# Nanobody mutations against an actinomycete TetR-family regulator

The nanobody covered a largely helical, acidic surface of its target, a TetR-family regulatory protein from Actinomycetes, with a patch of alanines and a leucine beside the carboxylates. All structures and binding outcomes here were computed rather than measured.

Target sequence: MATTRGSRRPTAEERRDQVLEVGISVFAEFGYHATKTADIAKRAGISQPYIYALFDDKKALFLACLQRSREQIRDAFAAAWTPRDTPEETLAVLGRTYRGLLGDTDARRLQMQGYAASADPEIREFMRRGFMEVSDMLRERTGADHATVARFMAAGNLLNLGAVLDLPSEYIDMVF

Starting nanobody (VHH): EVQLVESGGGLVQAGGSLRLSCVASGIGKLSKGMAWYRQPPGNERDWVATISYSKGFYADSVKGRFTVSRDNAKNTLYLQMNSLEPEDTATYYCWDIYRKIWGQGTLVTVSS

Co-folded model of the target and the binder:
């Protein structure tokens, strides 16, 4: 199928991206358990069967939304990171980079919805794997010890709370 | 082998606009994560903007003036630069975050 700018049909990939963008917003607002795929379809202006043509079930869609959001954070870190400095200098750069992502409130809220749904073993394993991947990457690239990386991860979660609770900038500015 | 080729640079007066393009050649497509960097004369390469899927992230110095976007059908990454200032003078590079390859660069000169 050939497409051109200004006269085209969305590819399956583009339609999947549309559903994921809407899904991130809806799951961020209502959480995993309370969200119905009909709510995503309604907000996206599409039919519910269209969603199931793309994703096997609600959990698959939720995990895909979480994956999209996690990849966006990873891409921002990869672009802003350089491995030549001390562990502290590298972590400071990554902390400032993460602070710049806090304006994407839906992504931050969705991340918390993932944690909140961790009673489901598949969601728990997905969230654990993502958390450990970031932790391992930080240790490998910076040489920082486990305690230092753990404190960095804890600070990042405090920033998430600050963003979703709309805490005064003074609190956010003290982190990192 | 995949190569990234930037274009759209040139000379522009302060306050002006330019749109840079980055096209992947060869057998590859642009990765879902791409970035723009710039290297001012005599300085190190600085991060400008990142796009992950359709979501853009920006350095503070360019927020509100620059917009990163992509057209997957054309395999092209864009950087729309508005309200250009002399401090924006640099060679601009696209970078594929996953393949870890740079483009050749395109020079932008902003005159006062």
């Amino acid at each position: 199928m050939a497409t051109t700018r200004g006269s085209r049909r969305p590819t399956a990939e583009e339609r999947r991206d549309q559903v994921l963008e809407v899904g991130i917003s809806v799951f961020a607002e209502f959480g995993y358990h309370a969200t119905k795929t009909a709510d995503i379809a309604k907000r996206a202006g599409i039919s519910q069967p269209y969603i199931y043509a793309l994703f096997d079930d609600k959990k698959a869609l939720f995990l895909a939304c979480l994956q999209r959001s996690r990849e966006q954070i990873r891409d921002a870190f990869a672009a802003a990171w350089t491995p030549r400095d001390t562990p502290e200098e590298t972590l400071a750069v990554l902390g400032r980079t993460y602070r710049g992502l806090l304006g994407d409130t839906d992504a931050r809220r969705l991340q918390m919805q993932g944690y909140a749904a961790s009673a489901d073993p598949e969601i728990r394993e997905f969230m654990r794997r993502g958390f450990m991947e970031v932790s391992d990457m930080l240790r490998e690239r910076t040489g920082a010890d486990h305690a230092t990386v753990a404190r960095f991860m804890a600070a990042g979660n405090l920033l998430n709370l600050g963003a979703v609770l709309d805490l005064p900038s003074e609190y956010i500015d003290m982190v990192f | 082998e995949v190569q990234l080729v930037e274009s759209g640079g040139g000379l522009v007066q302060a306050g002006g606009s330019l749109r840079l393009s980055c096209v992947a050649s060869g057998i590859g497509k642009l990765s879902k994560g791409m970035a723009w960097y710039r290297q001012p004369p005599g300085n190190e390469r600085d991060w400008v903007a990142t796009i992950s899927y359709s979501k853009g992230f920006y350095a503070d110095s360019v927020k509100g003036r620059f917009t990163v976007s992509r057209d997957n059908a054309k395999n092209t990454l864009y950087l729309q630069m508005n309200s250009l200032e002399p401090e924006d003078t640099a060679t601009y590079y696209c970078w594929d975050i996953y393949r870890k390859i740079w483009g050749q660069g395109t020079l932008v000169t902003v005159s006062s």

Numbering is sequential along each chain and follows no antibody scheme. In the starting model, the binder's CDR2 lay across target Q72, with Y53 hydrogen bonding to E71 and K55 pairing with D104. Binder S52 and Y98 hydrogen bonded to target D75, while framework residues reached target A79 and R84. Every mutation was in the binder, and each mutant was made from and compared with the current lead, initially this design.

## T50S/S52V/Y98W

With T50S/S52V/Y98W, the binder was predicted to bind far less strongly. No reliable pose emerged. All of the original side chains had touched target D75, and S52 and Y98 had hydrogen bonded to it. Losing those hydroxyls may have mattered, but the effects could not be separated.

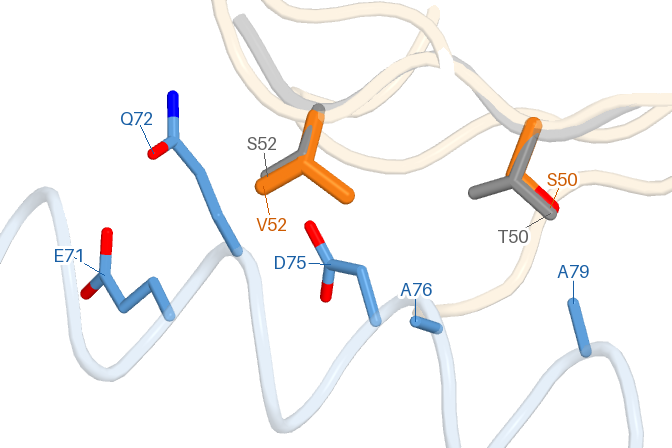
S52V and T50S overlaid on the earlier pose near target Q72, D75 and A76, with old side chains gray, new ones orange and target residues blue. Only one of the repeated predictions is pictured each time, with dashes for its possible hydrogen bonds; the description keeps to bonds found in a majority of the models.

## K55Y/Y98R/R99K

K55Y/Y98R/R99K outperformed the current lead in the prediction and replaced it. In CDR2, Y55 gave up the lysine's salt bridge to target D104, instead lying against L101, G103 and D104 and hydrogen bonding to the G100 and G103 backbone. In CDR3, R98 replaced a hydrogen bond to target D75 with salt bridges to E71 and D75, a natural match for clustered acids. Binder position 99 made no lasting contact either way. The gain belonged to the set as a whole.

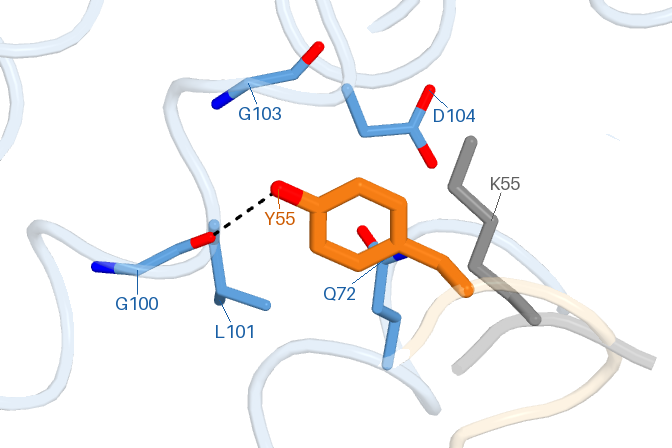
K55Y beside target Q72, G100, L101, G103 and D104.

## Y53D/S54E

Y53D/S54E seemed to diminish predicted affinity. Y53 had rested on target R68 and hydrogen bonded to E71, and S54 had hydrogen bonded to E21. Neither replacement kept a stable contact, and the binder docked differently, plausibly because the new carboxylates were repelled by those glutamates.

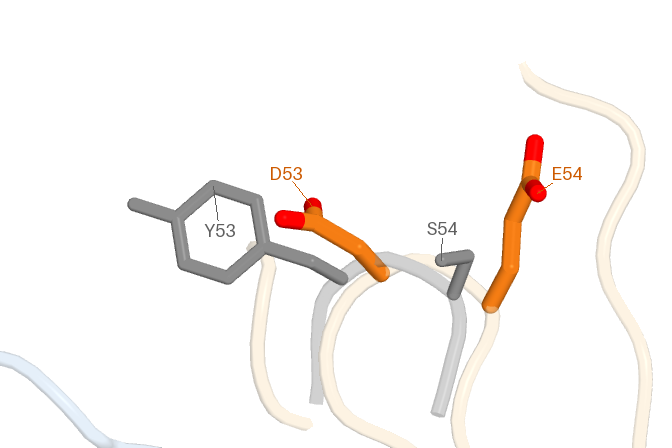
Y53D and S54E, with the old binder overlaid on the new pose and no target residue near enough to draw.

## Y55H

Given Y55H, the binder was expected to bind much less strongly. Histidine touched only target D104, and binder F57 lost contact with G100. The shorter ring apparently could not reach the backbone groups that tyrosine had engaged.

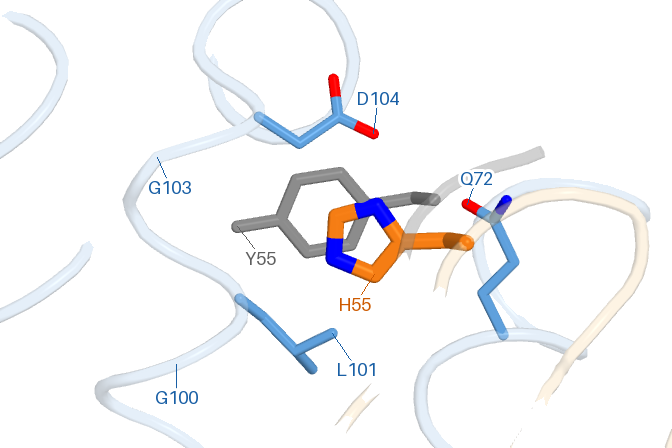
Y55H near target G100, L101, G103 and D104.

## S52N/Y53H/Y55I

S52N/Y53H/Y55I fell far below the current lead in the model. The binder adopted another pose, with N52 against target G103, I55 against D166 and H53 making no persistent contact. The hydrogen bonds to target D75, E71 and the backbone around G100 all disappeared, so no single cause stood out.

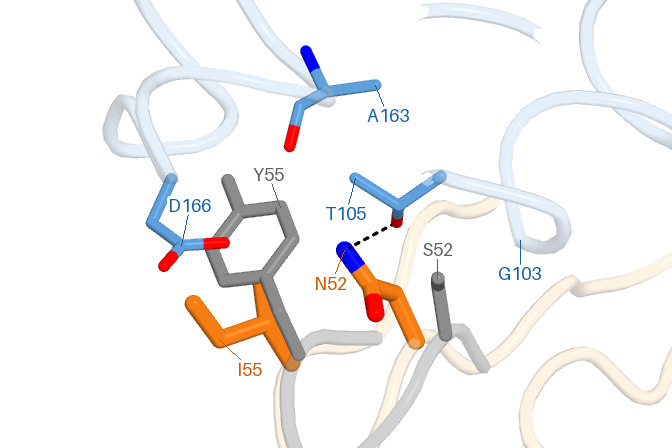
Y55I and S52N near target G103 and D166, with the old binder overlaid on the new pose.

## I97V

I97V appeared to enhance computed affinity and was carried forward. This CDR3 residue kept its contacts with target D75 and A79 and added A78. Being a methylene smaller, valine perhaps sat more comfortably against the shallow alanine surface.

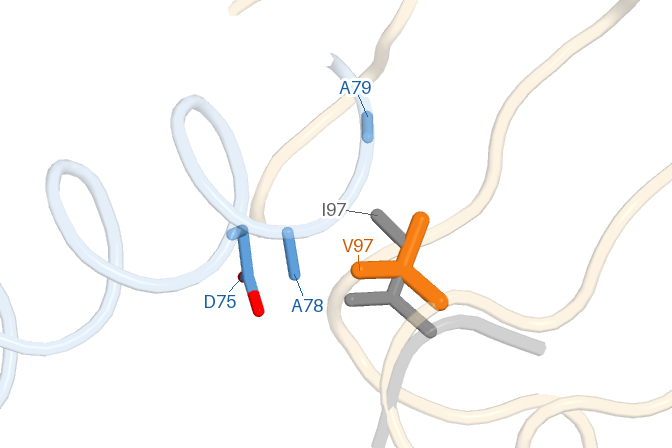
I97V against target D75, A78 and A79.

## S52A

S52A was predicted to make binding far weaker. The complex could not be modelled with confidence. Serine had nestled against target Q72 and D75, hydrogen bonding to the latter. Because alanine removed only the hydroxyl, that bond was probably important.

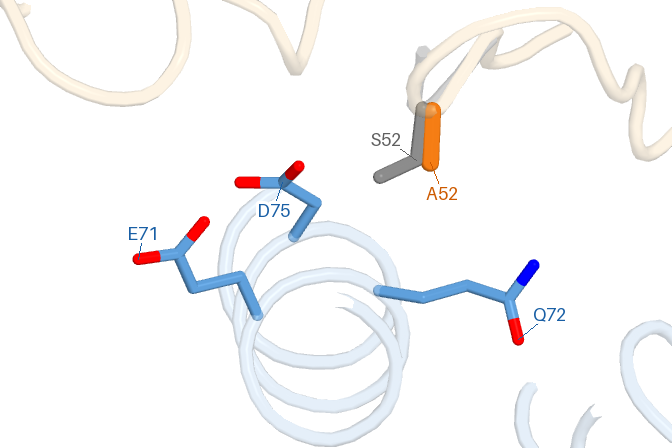
S52A overlaid on the earlier pose beside target E71, Q72 and D75.

## V97T

The V97T mutant performed like the current lead in the prediction, and valine was retained. Threonine exchanged packing on target D75, A78 and A79 for a hydrogen bond to D75. Binder Y37 moved its backbone hydrogen bond from target A79 to A80, and binder W95 gained one to A78. The polar gains may have offset the lost packing.

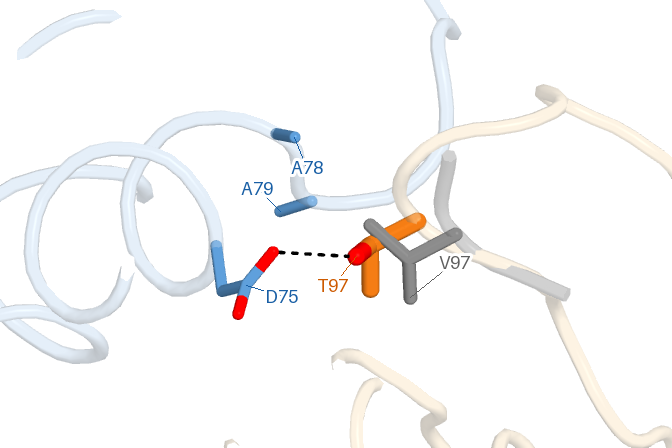
V97T beside target D75, A78 and A79.

## G33P/Y53F/R98N

G33P/Y53F/R98N seemed to cut predicted affinity sharply. No dependable pose was found. Phenylalanine lacked the hydroxyl for bonding to target E71, and asparagine lacked the charge for pairing with E71 and D75. Proline may also have strained CDR1, where G33 had only grazed target D75.

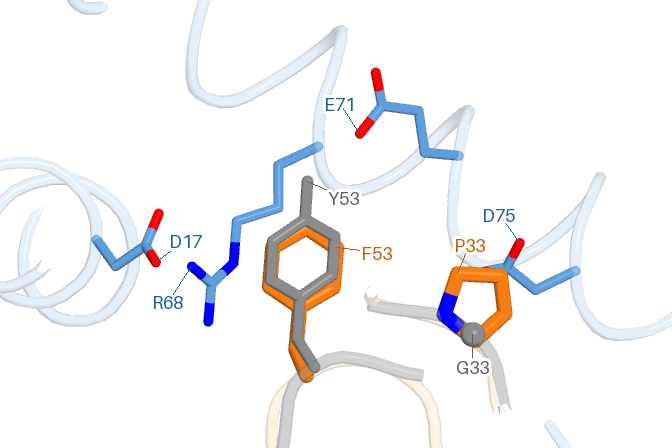
Y53F and G33P overlaid on the earlier pose near target R68, E71 and D75.

## Y55W/R98N

With Y55W/R98N, the binder was expected to bind much more weakly. Its placement was uncertain. The mutant lacked both the tyrosine hydroxyl near the target's G100 backbone and the positive charge facing E71 and D75, and either loss could have been responsible.

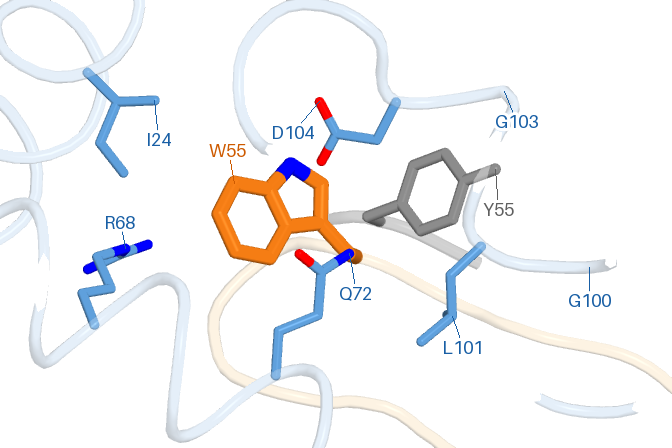
Y55W near target Q72, G100, L101 and D104.

## S52I/F57P

S52I/F57P greatly underperformed the current lead in the model. The binder moved, putting I52 on target L102, T105 and A163, and P57 on target R99, L102 and I172. These contacts apparently did not compensate for the serine's bond to target D75 and the phenylalanine's packing on A76, T97, G100 and L101.

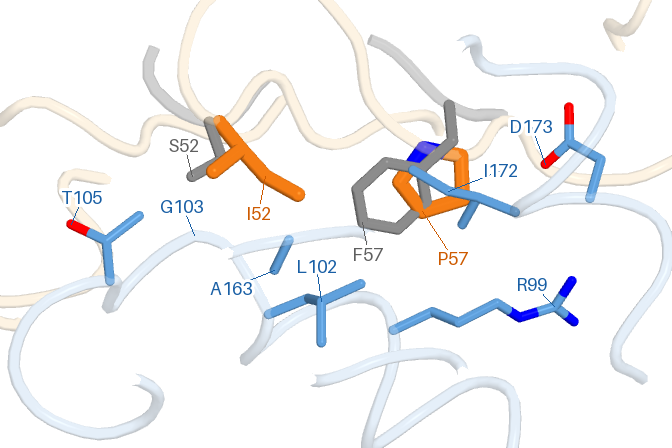
F57P and S52I near target R99, L102, T105 and I172, with the old binder overlaid on the new pose.

## S54K/F57L

S54K/F57L appeared to raise predicted affinity, and this mutant became the current lead. K54 turned a hydrogen bond with target E21 into a salt bridge and also packed against it. L57 still covered target A76, G100 and L101, though no longer T97. Elsewhere, binder K29 paired with target E13. The added charge suited the acidic surface, but neither mutation was tested alone.

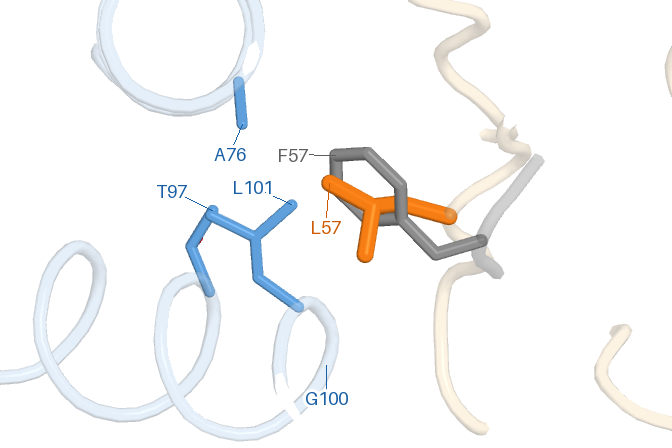
F57L beside target A76, T97, G100 and L101.

## Y53L/K54S

Y53L/K54S was predicted to leave the binder holding on far less strongly. Contacts with target R68, E71 and E21 gave way to a different pose, with both residues near target D166. Earlier leads had kept the original site with S54, making the loss of Y53 the likelier cause.

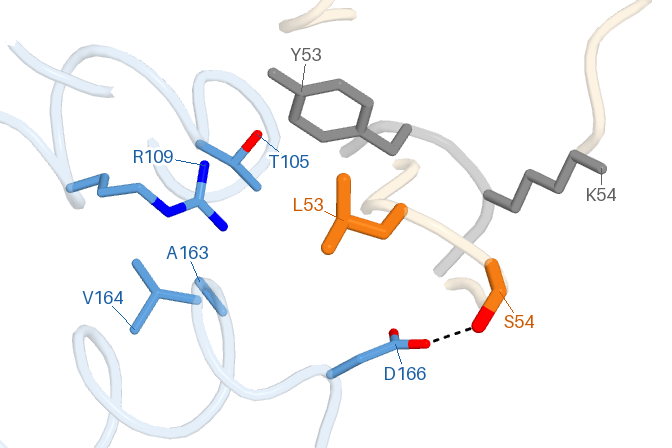
Y53L and K54S near target T105 and D166, with the old binder overlaid on the new pose.

## Y55W/L57K/R98H

Y55W/L57K/R98H fared far worse than the current lead in the prediction. There was no trustworthy pose to inspect. Possible causes included tryptophan's bulk, a lysine facing the nonpolar target A76 and L101, and a mostly neutral histidine facing E71 and D75.

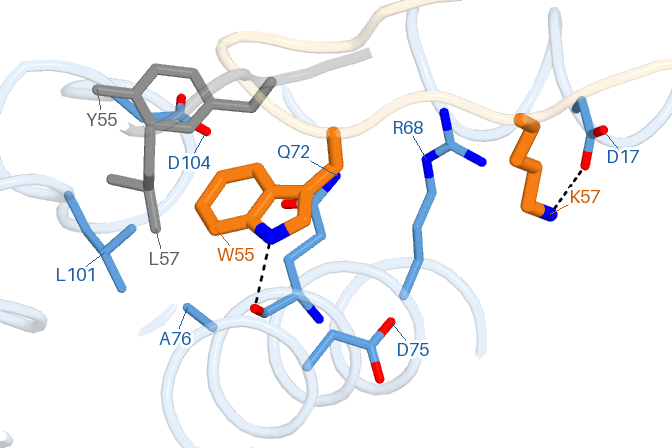
Y55W and L57K near target Q72, A76, L101 and D104.

## R98K

R98K seemed to reduce computed affinity greatly. Lysine kept the charge but made no stable target contact, and binder Y55 and V97 lost touch with target Q72 and A78, respectively. Arginine's longer reach and broad guanidinium group were probably needed to span target E71 and D75.

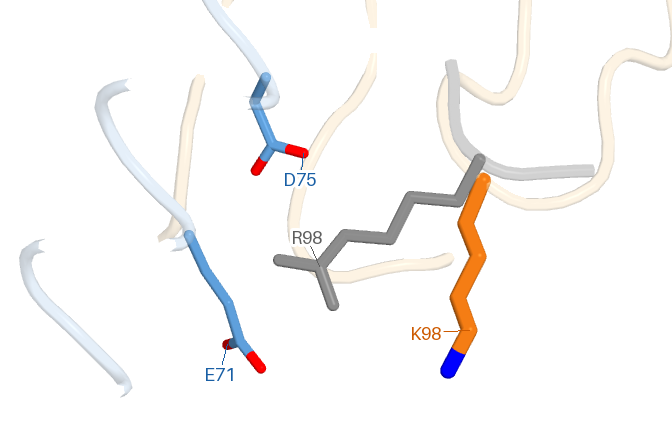
R98K beside target E71 and D75.

## A35G/Y55H

Carrying A35G/Y55H, the binder was expected to bind far less strongly. The pose shifted, neither new residue held a contact, and binder L57 left target A76. A35 had only brushed target A79, whereas Y55H had already done badly alone and could account for the drop.

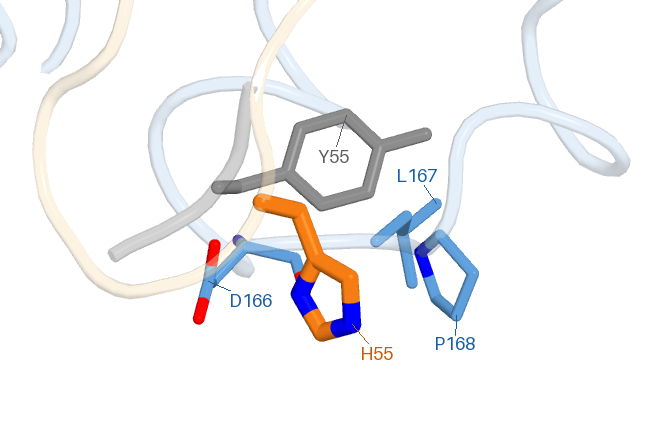
Y55H near target D166, L167 and P168, with the old binder overlaid on the new pose.

## The final design

The best design carried S54K/K55Y/F57L/I97V/Y98R/R99K. It was predicted to bind far better than the starting nanobody, with a confidently modelled interface.

Final sequence: EVQLVESGGGLVQAGGSLRLSCVASGIGKLSKGMAWYRQPPGNERDWVATISYKYGLYADSVKGRFTVSRDNAKNTLYLQMNSLEPEDTATYYCWDVRKKIWGQGTLVTVSS

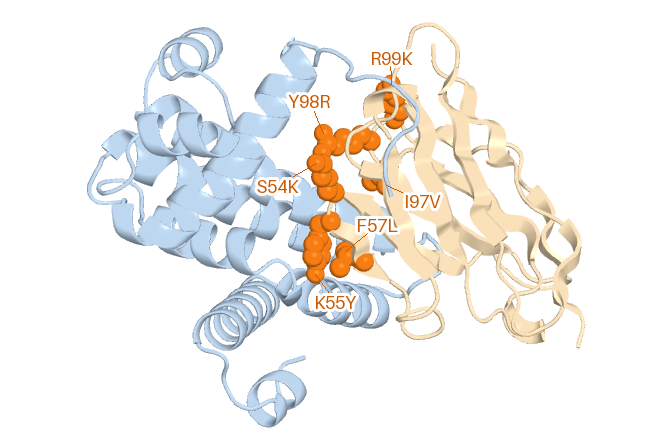
The final complex, with the target pale blue, the binder pale orange and side chains differing from the start as orange spheres.

## What this target wants

The predictions favored a serine hydroxyl at binder position 52 for target D75, arginine at 98 to bridge E71 and D75, and tyrosine at 55 for the backbone from G100 to D104. Tyrosine at 53, against target R68 and E71, also looked worth keeping, although it was never changed alone.

Around that core, the models favored binder lysines at 29, 32 and 54 facing target E13, D17 and E21, a hydrophobic side chain at 57 over A76 and L101, and valine or threonine at 97. They argued against acidic residues at 53 and 54 together, and against the seemingly mild mutations S52A, Y55H and R98K.